# Minibinder substitutions against a Lewinellaceae RNA polymerase sigma subunit

Target, RNA polymerase subunit sigma from Lewinellaceae (possibly a single domain): MARNIRERIFETEMLGHYKAVYSFLARMCGNGNDAADLSQETFARAYLKIEHYEPGTNARAWLFRVAHNLFVNDYRKKSRRGETELDERVAYNRRDESHSMSGFSDLRIAGAMERDFSDPIVKAMALLRDDQRAIIIMADLYDFSEKDIAEAMDLNLNTVKSTTRRARIALIKQLSVYAEDTYGIVNTRNLG

Starting binder: MEGFEKMSPEDQELFKKAVEYYKKGDPTRSYRVFLPLLSSAIISDEDVEPGTLERYDEDFDDYF

Backbone model:
Amino acid sequence: MARNIRERIFETEMLGHYKAVYSFLARMCGNGNDAADLSQETFARAYLKIEHYEPGTNARAWLFRVAHNLFVNDYRKKSRRGETELDERVAYNRRDESHSMSGFSDLRIAGAMERDFSDPIVKAMALLRDDQRAIIIMADLYDFSEKDIAEAMDLNLNTVKSTTRRARIALIKQLSVYAEDTYGIVNTRNLG
Amino acid sequence: MEGFEKMSPEDQELFKKAVEYYKKGDPTRSYRVFLPLLSSAIISDEDVEPGTLERYDEDFDDYF
């Protein structure tokens, strides 16, 4: 691909999606600085691999694929190796309230998202697997079509609907667990 | 406890309904009721501190 054509495709089809890519990564990382670093790397990588993009199709979905792959392969691996005494302090502070034994990694994810997420819905999102959180953000916050989700998540189109449904059910299950563990909100009342 | 109690009364009611539909075995209705809460809780660039985003946008332009 000629250099001038590459630059034109990148400038006209990709740069306009910077805020969407950043916001997606911020919701995945829970940290603005990490999201900014991954966003810069996403766009650098997209420029280098632009011959793999079909011009005039869906640049946003293709960029989300690049961003999601970087998150999973680079960021998440680094975060798993970097678990430290800070995670233990978060678990310790919560121990007096709930005797939680299995929530250590969940507390870290919730803590990392604290500045953007302060309600039970956001906490339930933080407890999802990374792939489940990503597909819900794409489907329900960015209104991706099933074809676009398949591209962005590297899924077969035939499985996108069921994969999205399972992620949505997983989220509602976490919400229900949160409600019971924290408030007992629905234990005495039927649908009003 | 601070998260739920900070929600508006309208949002608290939607939250309760969503959980109730799920417990009754209707996850589709549960999610339909839940979705407005998700949209308001996780929204675009307004949840990101403006200074941080603007600075990285400027740094990003240096690649191009």

Nothing here has been assayed, and all structures and effects on binding are a model's predictions.

1. V to G at position 48 and F to Y at position 64. In the starting binder, loop residue V48 rests on target Y22, and terminal F64 grazes target F10. The prediction is essentially no change in affinity. The binder shifts and neither new residue keeps a steady contact, suggesting that the old contacts contribute little. The starting sequence remains the working design.

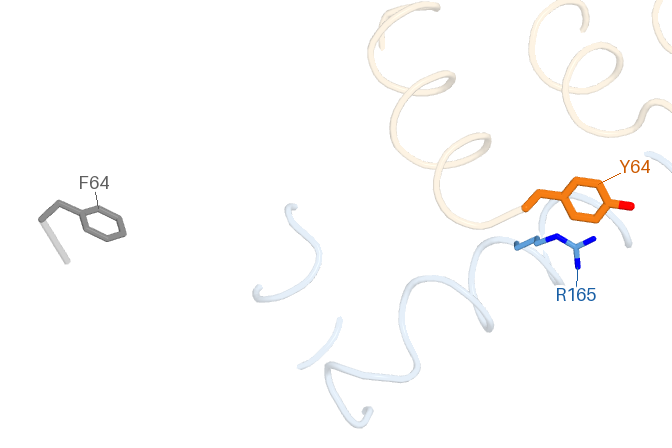
F to Y at position 64 with target R165, the old binder overlaid on the new pose (old side chain gray, new orange, target residues blue). Each close-up shows one of several predicted models, with close polar atoms joined by dashes; the text follows the consensus of the predictions, so the two can differ.

2. K to N at position 24 and L to V at position 38. Binder K24 in helix 1 has no steady partner, while L38 in helix 2 meets target M125 and L141. The mutant is predicted to bind worse. In a shifted pose, N24 hydrogen-bonds to target N187, but V38 reaches only L141. The shorter valine may leave a hydrophobic patch underfilled.

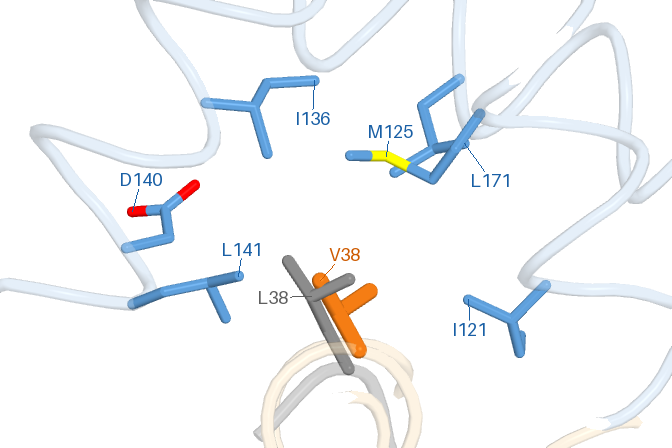
L to V at position 38, with target I121, M125 and L141.

3. K to L at position 16 and I to Y at position 42. Binder K16 in helix 1 brushes target V186, and I42 in helix 2 contacts target R27 and L141. The binder's predicted hold tightens. The pose shifts, L16 meets target Y183, and Y42 adds target M113, V122 and M125 to the old contacts. Binder K6 and D45 gain salt bridges to target D116 and R27, respectively. Both substitutions plausibly bury more nonpolar surface, and both enter the working design.

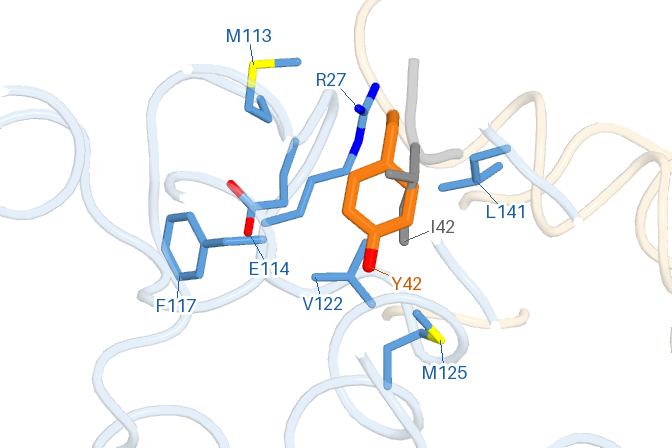
I to Y at position 42, with target R27, M113, V122, M125 and L141.

4. V to M at position 19 and F to Y at position 34. Binder V19 in helix 1 touches target S176 and A179, while F34 in helix 2 sits among target I121, L171, I172 and L175. The model gives a loss in affinity. The binder moves, and M19 additionally reaches I172 and L175, but Y34 loses L171 and the salt bridges to target D116 and E180 disappear. The hydroxyl may suit this hydrophobic site poorly, or methionine may crowd it.

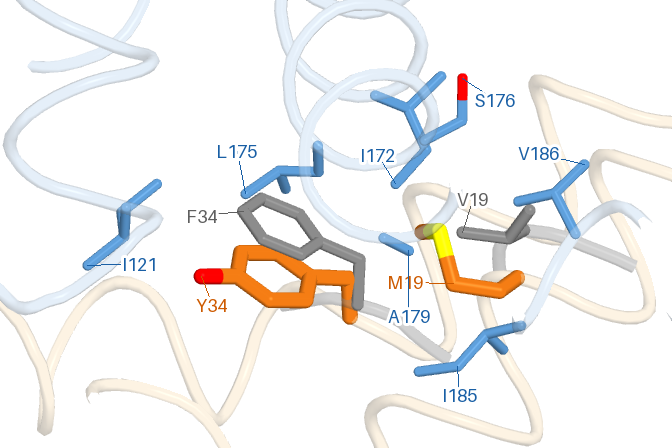
V to M at position 19 and F to Y at position 34, with target I121, I172, L175 and A179.

5. L to R at position 35 and F to I at position 64. Binder L35 in helix 2 lies against target D140, and F64 now against target Y47. The mutant is expected to bind about as well as the working design and is not kept. R35 forms salt bridges with target D140 and D143, perhaps offset by repulsion from nearby target R168. I64 has no lasting contact.

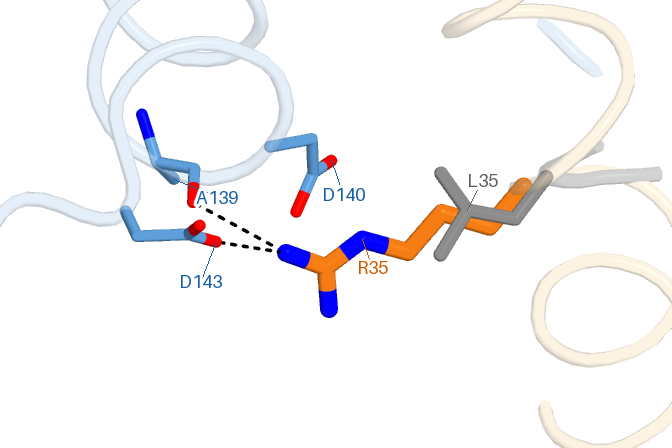
L to R at position 35, with target A139, D140 and D143.

6. Y to L at position 31 and L to F at position 37, both in helix 2. Binder Y31 hydrogen-bonds to target D140 and lies against R168 and I172, while L37 touches target I121. The predicted hold loosens sharply. The model cannot place the mutant reliably, so its contacts are unknown. Leucine cannot supply the hydrogen bond, though the bulkier F37 could also be responsible.

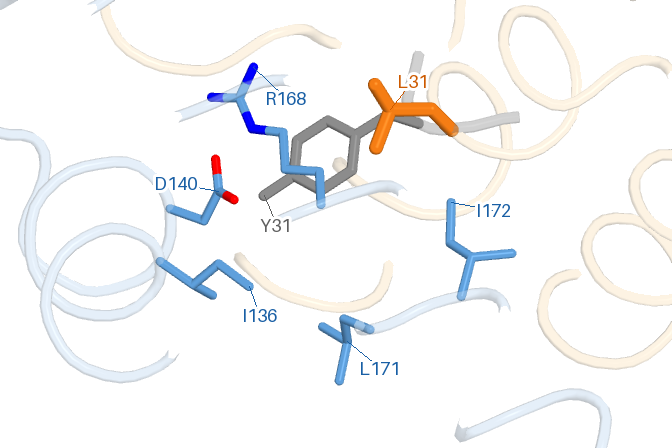
Y to L at position 31, with target D140, R168 and I172.

7. F to W at position 34 and L to F at position 35. Binder F34 occupies the patch around target L171 and L175, and L35 adjoins target D140. The computed result is a large loss in affinity. No dependable pose emerges. Two enlarged neighbors may keep helix 2 from seating.

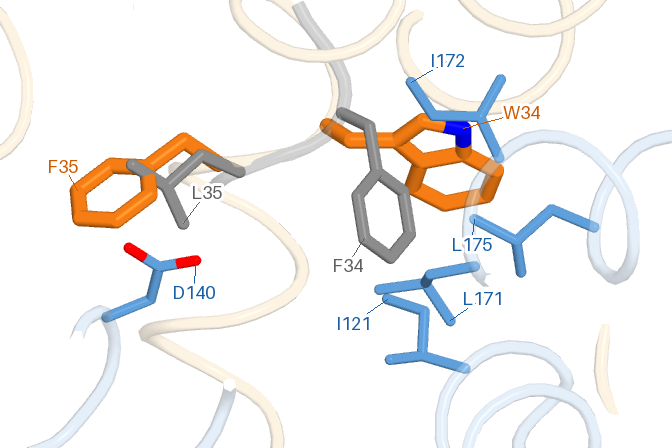
F to W at position 34 and L to F at position 35, with target I121, D140, L171 and L175.

8. S to A at position 39 and P to A at position 50. Binder S39 in helix 2 skims target D140 and L141, and loop residue P50 rests on target Y18 and Y22. This mutant binds worse in the model. The pose shifts, A39 only grazes L141, A50 has no steady partner, and the binder's C-terminal region lets go of target F10 and Y47. Proline may both fit the tyrosine rings and stiffen the loop.

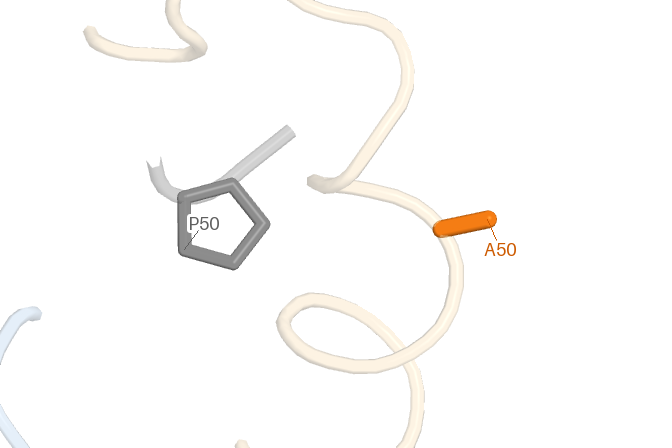
P to A at position 50, the old binder overlaid on the new pose, with no target residue near enough to draw.

9. Y to H at position 31 and S to W at position 40. Binder Y31 bonds to target D140, while S40, further along helix 2, lightly touches target R115. The modelled hold becomes much looser, with no reliable placement. Histidine may be too short to reach D140, or tryptophan too large for its site.

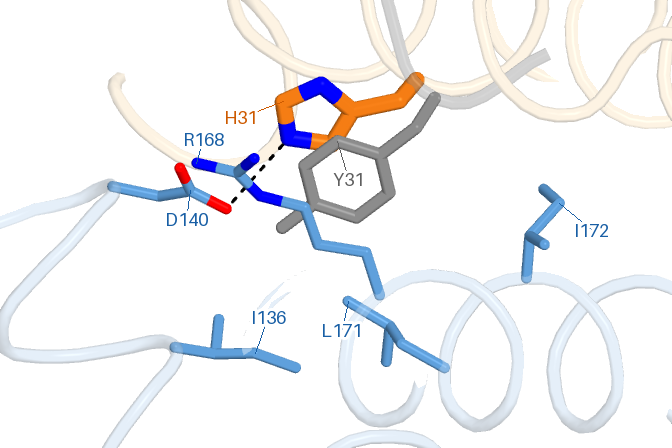
Y to H at position 31, with target D140, R168 and I172.

10. Y to D at position 31 and F to M at position 60. Binder Y31 sits against target D140, R168 and I172, and F60 in helix 3 against target F10. Predicted affinity falls steeply. The pose is too uncertain to read contacts from, but aspartate removes the ring and could repel D140.

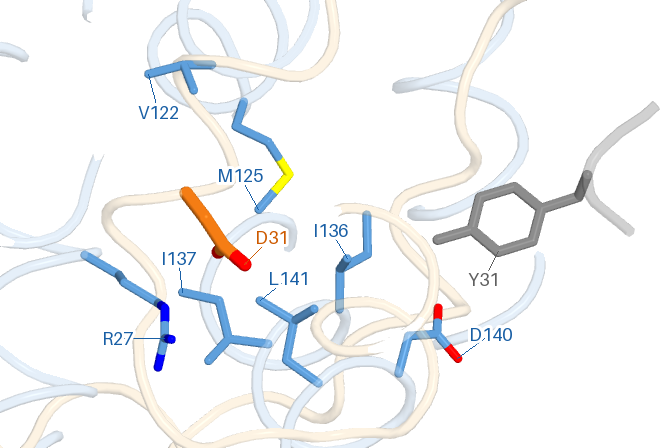
Y to D at position 31, the mutant overlaid on the earlier design's pose, with target I136, D140 and L141.

11. Y to E at position 31 and Y to S at position 56. Binder Y31 hydrogen-bonds to target D140, and Y56 in helix 3 contacts target L15 and Q40. The mutant is predicted to bind far worse. In a shifted pose, E31 makes a salt bridge with target R168 but loses D140 and I172, and S56 holds nothing steadily. A new charge pair apparently cannot make up for removing the two tyrosines.

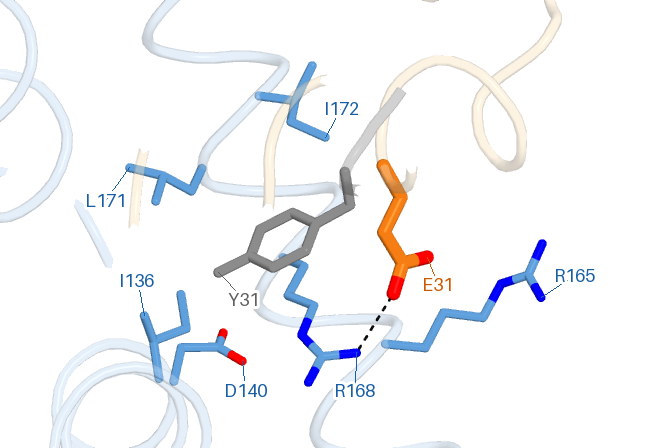
Y to E at position 31, with target D140, R165, R168 and I172.

12. F to V at position 4 and Y to D at position 42. Binder F4, in the N-terminal loop, touches target Y178 and forms a backbone hydrogen bond with it. Y42 covers target R27, M113, V122, M125 and L141. The computed hold loosens greatly. The binder shifts, V4 meets target T182 instead, and D42 keeps none of the tyrosine's contacts. A short, charged side chain probably suits that largely nonpolar patch badly, though V4 may share the blame.

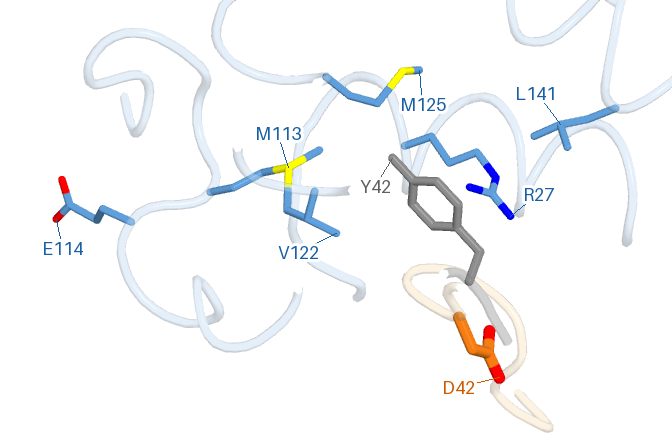
Y to D at position 42, with target R27, M113, V122, M125 and L141.

13. F to V at position 15 and Y to F at position 63. Binder F15 in helix 1 spans target P120, L175, Y178 and A179, while Y63 in helix 3 just reaches target Q40. The prediction is a loss in affinity. F63 settles on target A44 and Y47, but V15 has no stable contact. The packing lost on helix 1 likely outweighs that gained on helix 3.

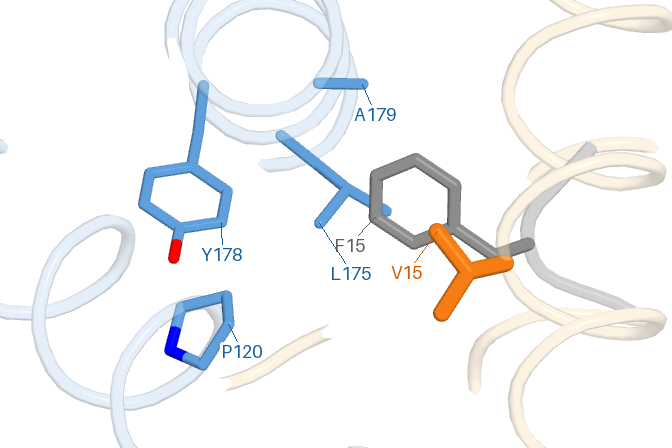
F to V at position 15, with target P120, L175, Y178 and A179.

14. S to D at position 39 and Y to W at position 56. Binder S39 brushes target D140 and L141, and Y56 lies on target L15 and Q40. The mutant binds about equally in the model, so the working design stands. D39 only grazes L141 and W56 only Q40, while the backbone of binder V48 gains a hydrogen bond to target K19. Both positions seem peripheral.

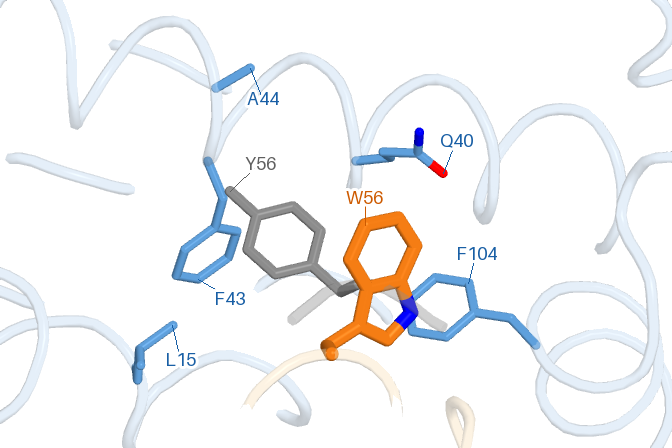
Y to W at position 56, with target L15, Q40 and F43.

15. F to W at position 4 and K to T at position 23. Binder F4 engages target Y178, and K23 in helix 1 forms a salt bridge with target E180. The predicted hold is about unchanged, and neither substitution is kept. W4 touches target Y178 and Y183 without the backbone hydrogen bond, and T23 merely skims target S176. Either the lost bonds matter little or the larger ring compensates.

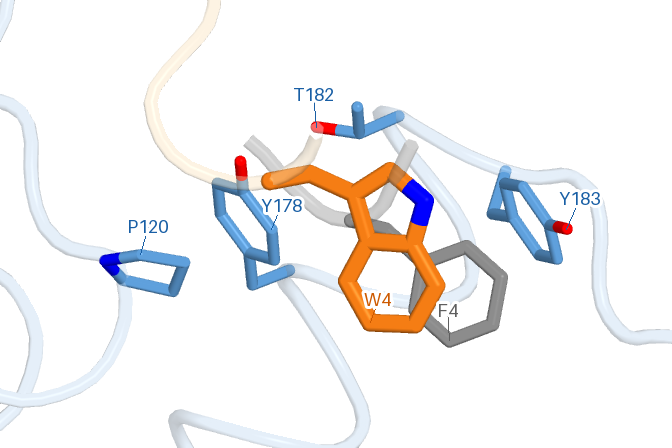
F to W at position 4, with target P120, Y178, T182 and Y183.

16. Y to K at position 22 and Y to W at position 31. Binder Y22 in helix 1 lies across target I172, K173 and S176, and Y31 bonds to target D140. The model gives a large loss in affinity. W31 keeps the tyrosine's packing and adds target L171, but lacks the hydrogen bond. K22 loses S176, and the salt bridge to target E180 goes. Aromatic bulk alone may be insufficient at 31, although a lysine beside target K173 could also hurt.

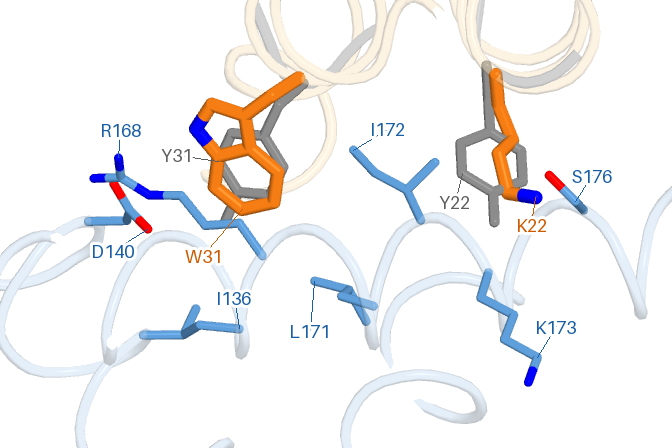
Y to W at position 31 and Y to K at position 22, with target D140, R168, I172 and K173.

17. M to Y at position 7 and I to G at position 43, both in loops. Binder M7 rests on target P120, while I43 contacts target M113 and E114 and makes a backbone hydrogen bond with target R27. The mutant is predicted to bind better. Y7 hydrogen-bonds to target D119 and lies against I121, and binder M1 and E2 pick up target Y178, T182 and Y183. G43 only brushes R27. A better anchored N-terminus is the likely reason, though glycine may also relieve strain after helix 2. Both substitutions join the working design.

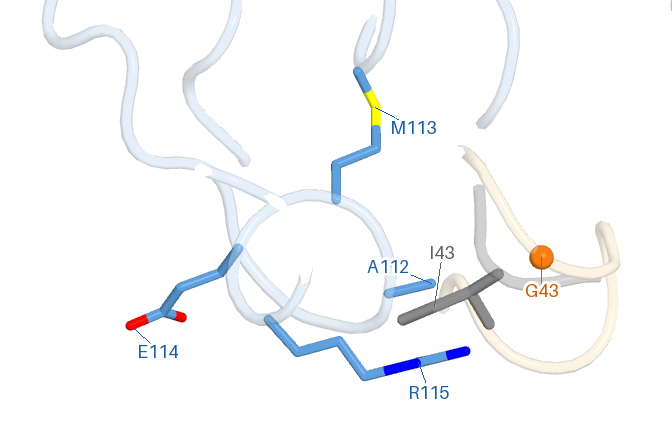
I to G at position 43, with target A112, M113, E114 and R115.

18. G to K at position 51 and F to Y at position 60. Binder loop residue G51 grazes target Y18, and F60 now sits on target F10, F43 and A44. Computed affinity is about the same, and the working design stays. Neither new residue makes a steady contact, and binder Y63 loses A44. The contacts do not explain why this costs so little.

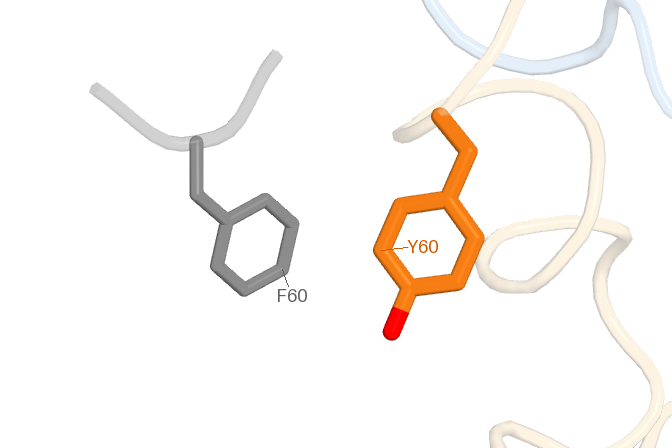
F to Y at position 60, the old binder overlaid on the new pose, with no target residue near enough to draw.

The best design is mutant 17, predicted to bind far better than the start, with a confidently modelled interface. It carries M to Y at position 7, K to L at position 16, I to Y at position 42 and I to G at position 43.

Final binder: MEGFEKYSPEDQELFLKAVEYYKKGDPTRSYRVFLPLLSSAYGSDEDVEPGTLERYDEDFDDYF

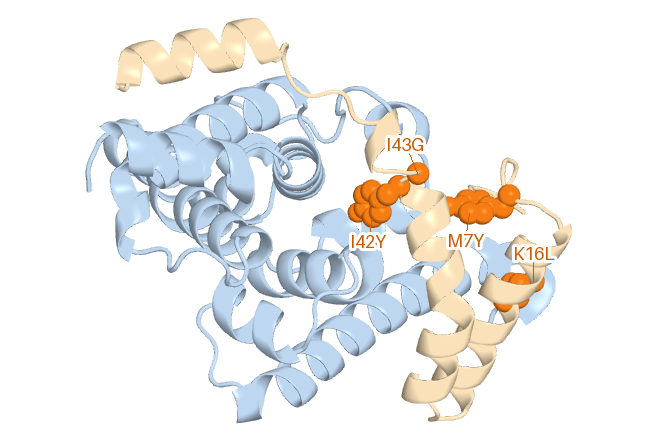
The final complex, target pale blue and binder pale orange, with side chains that differ from the start as orange spheres.

Because every substitution comes paired with another, preferences at single positions are inferences. The predictions favor a mostly hydrophobic face on binder helices 1 and 2, with tyrosines where a ring can also meet polar groups. The best supported is Y31, which bonds to target D140 while lying against R168 and I172: every mutant that replaces it fares far worse. The face also appears to want a large aromatic at 42 over target V122, M125 and L141, phenylalanines at 15 and 34 around target L175, leucine at 38 reaching target M125, and possibly tyrosine at 22. A nonpolar residue at 16 and a tyrosine at 7 that bonds to target D119 each accompany a predicted gain.

The predictions disfavor acidic residues at binder positions 31 and 42, larger rings at 34, smaller side chains at 15 and 38, and probably the loss of proline at 50. Added salt bridges do not reliably help, while helix 3 and the C-terminus appear to tolerate more variation than the central hydrophobic face.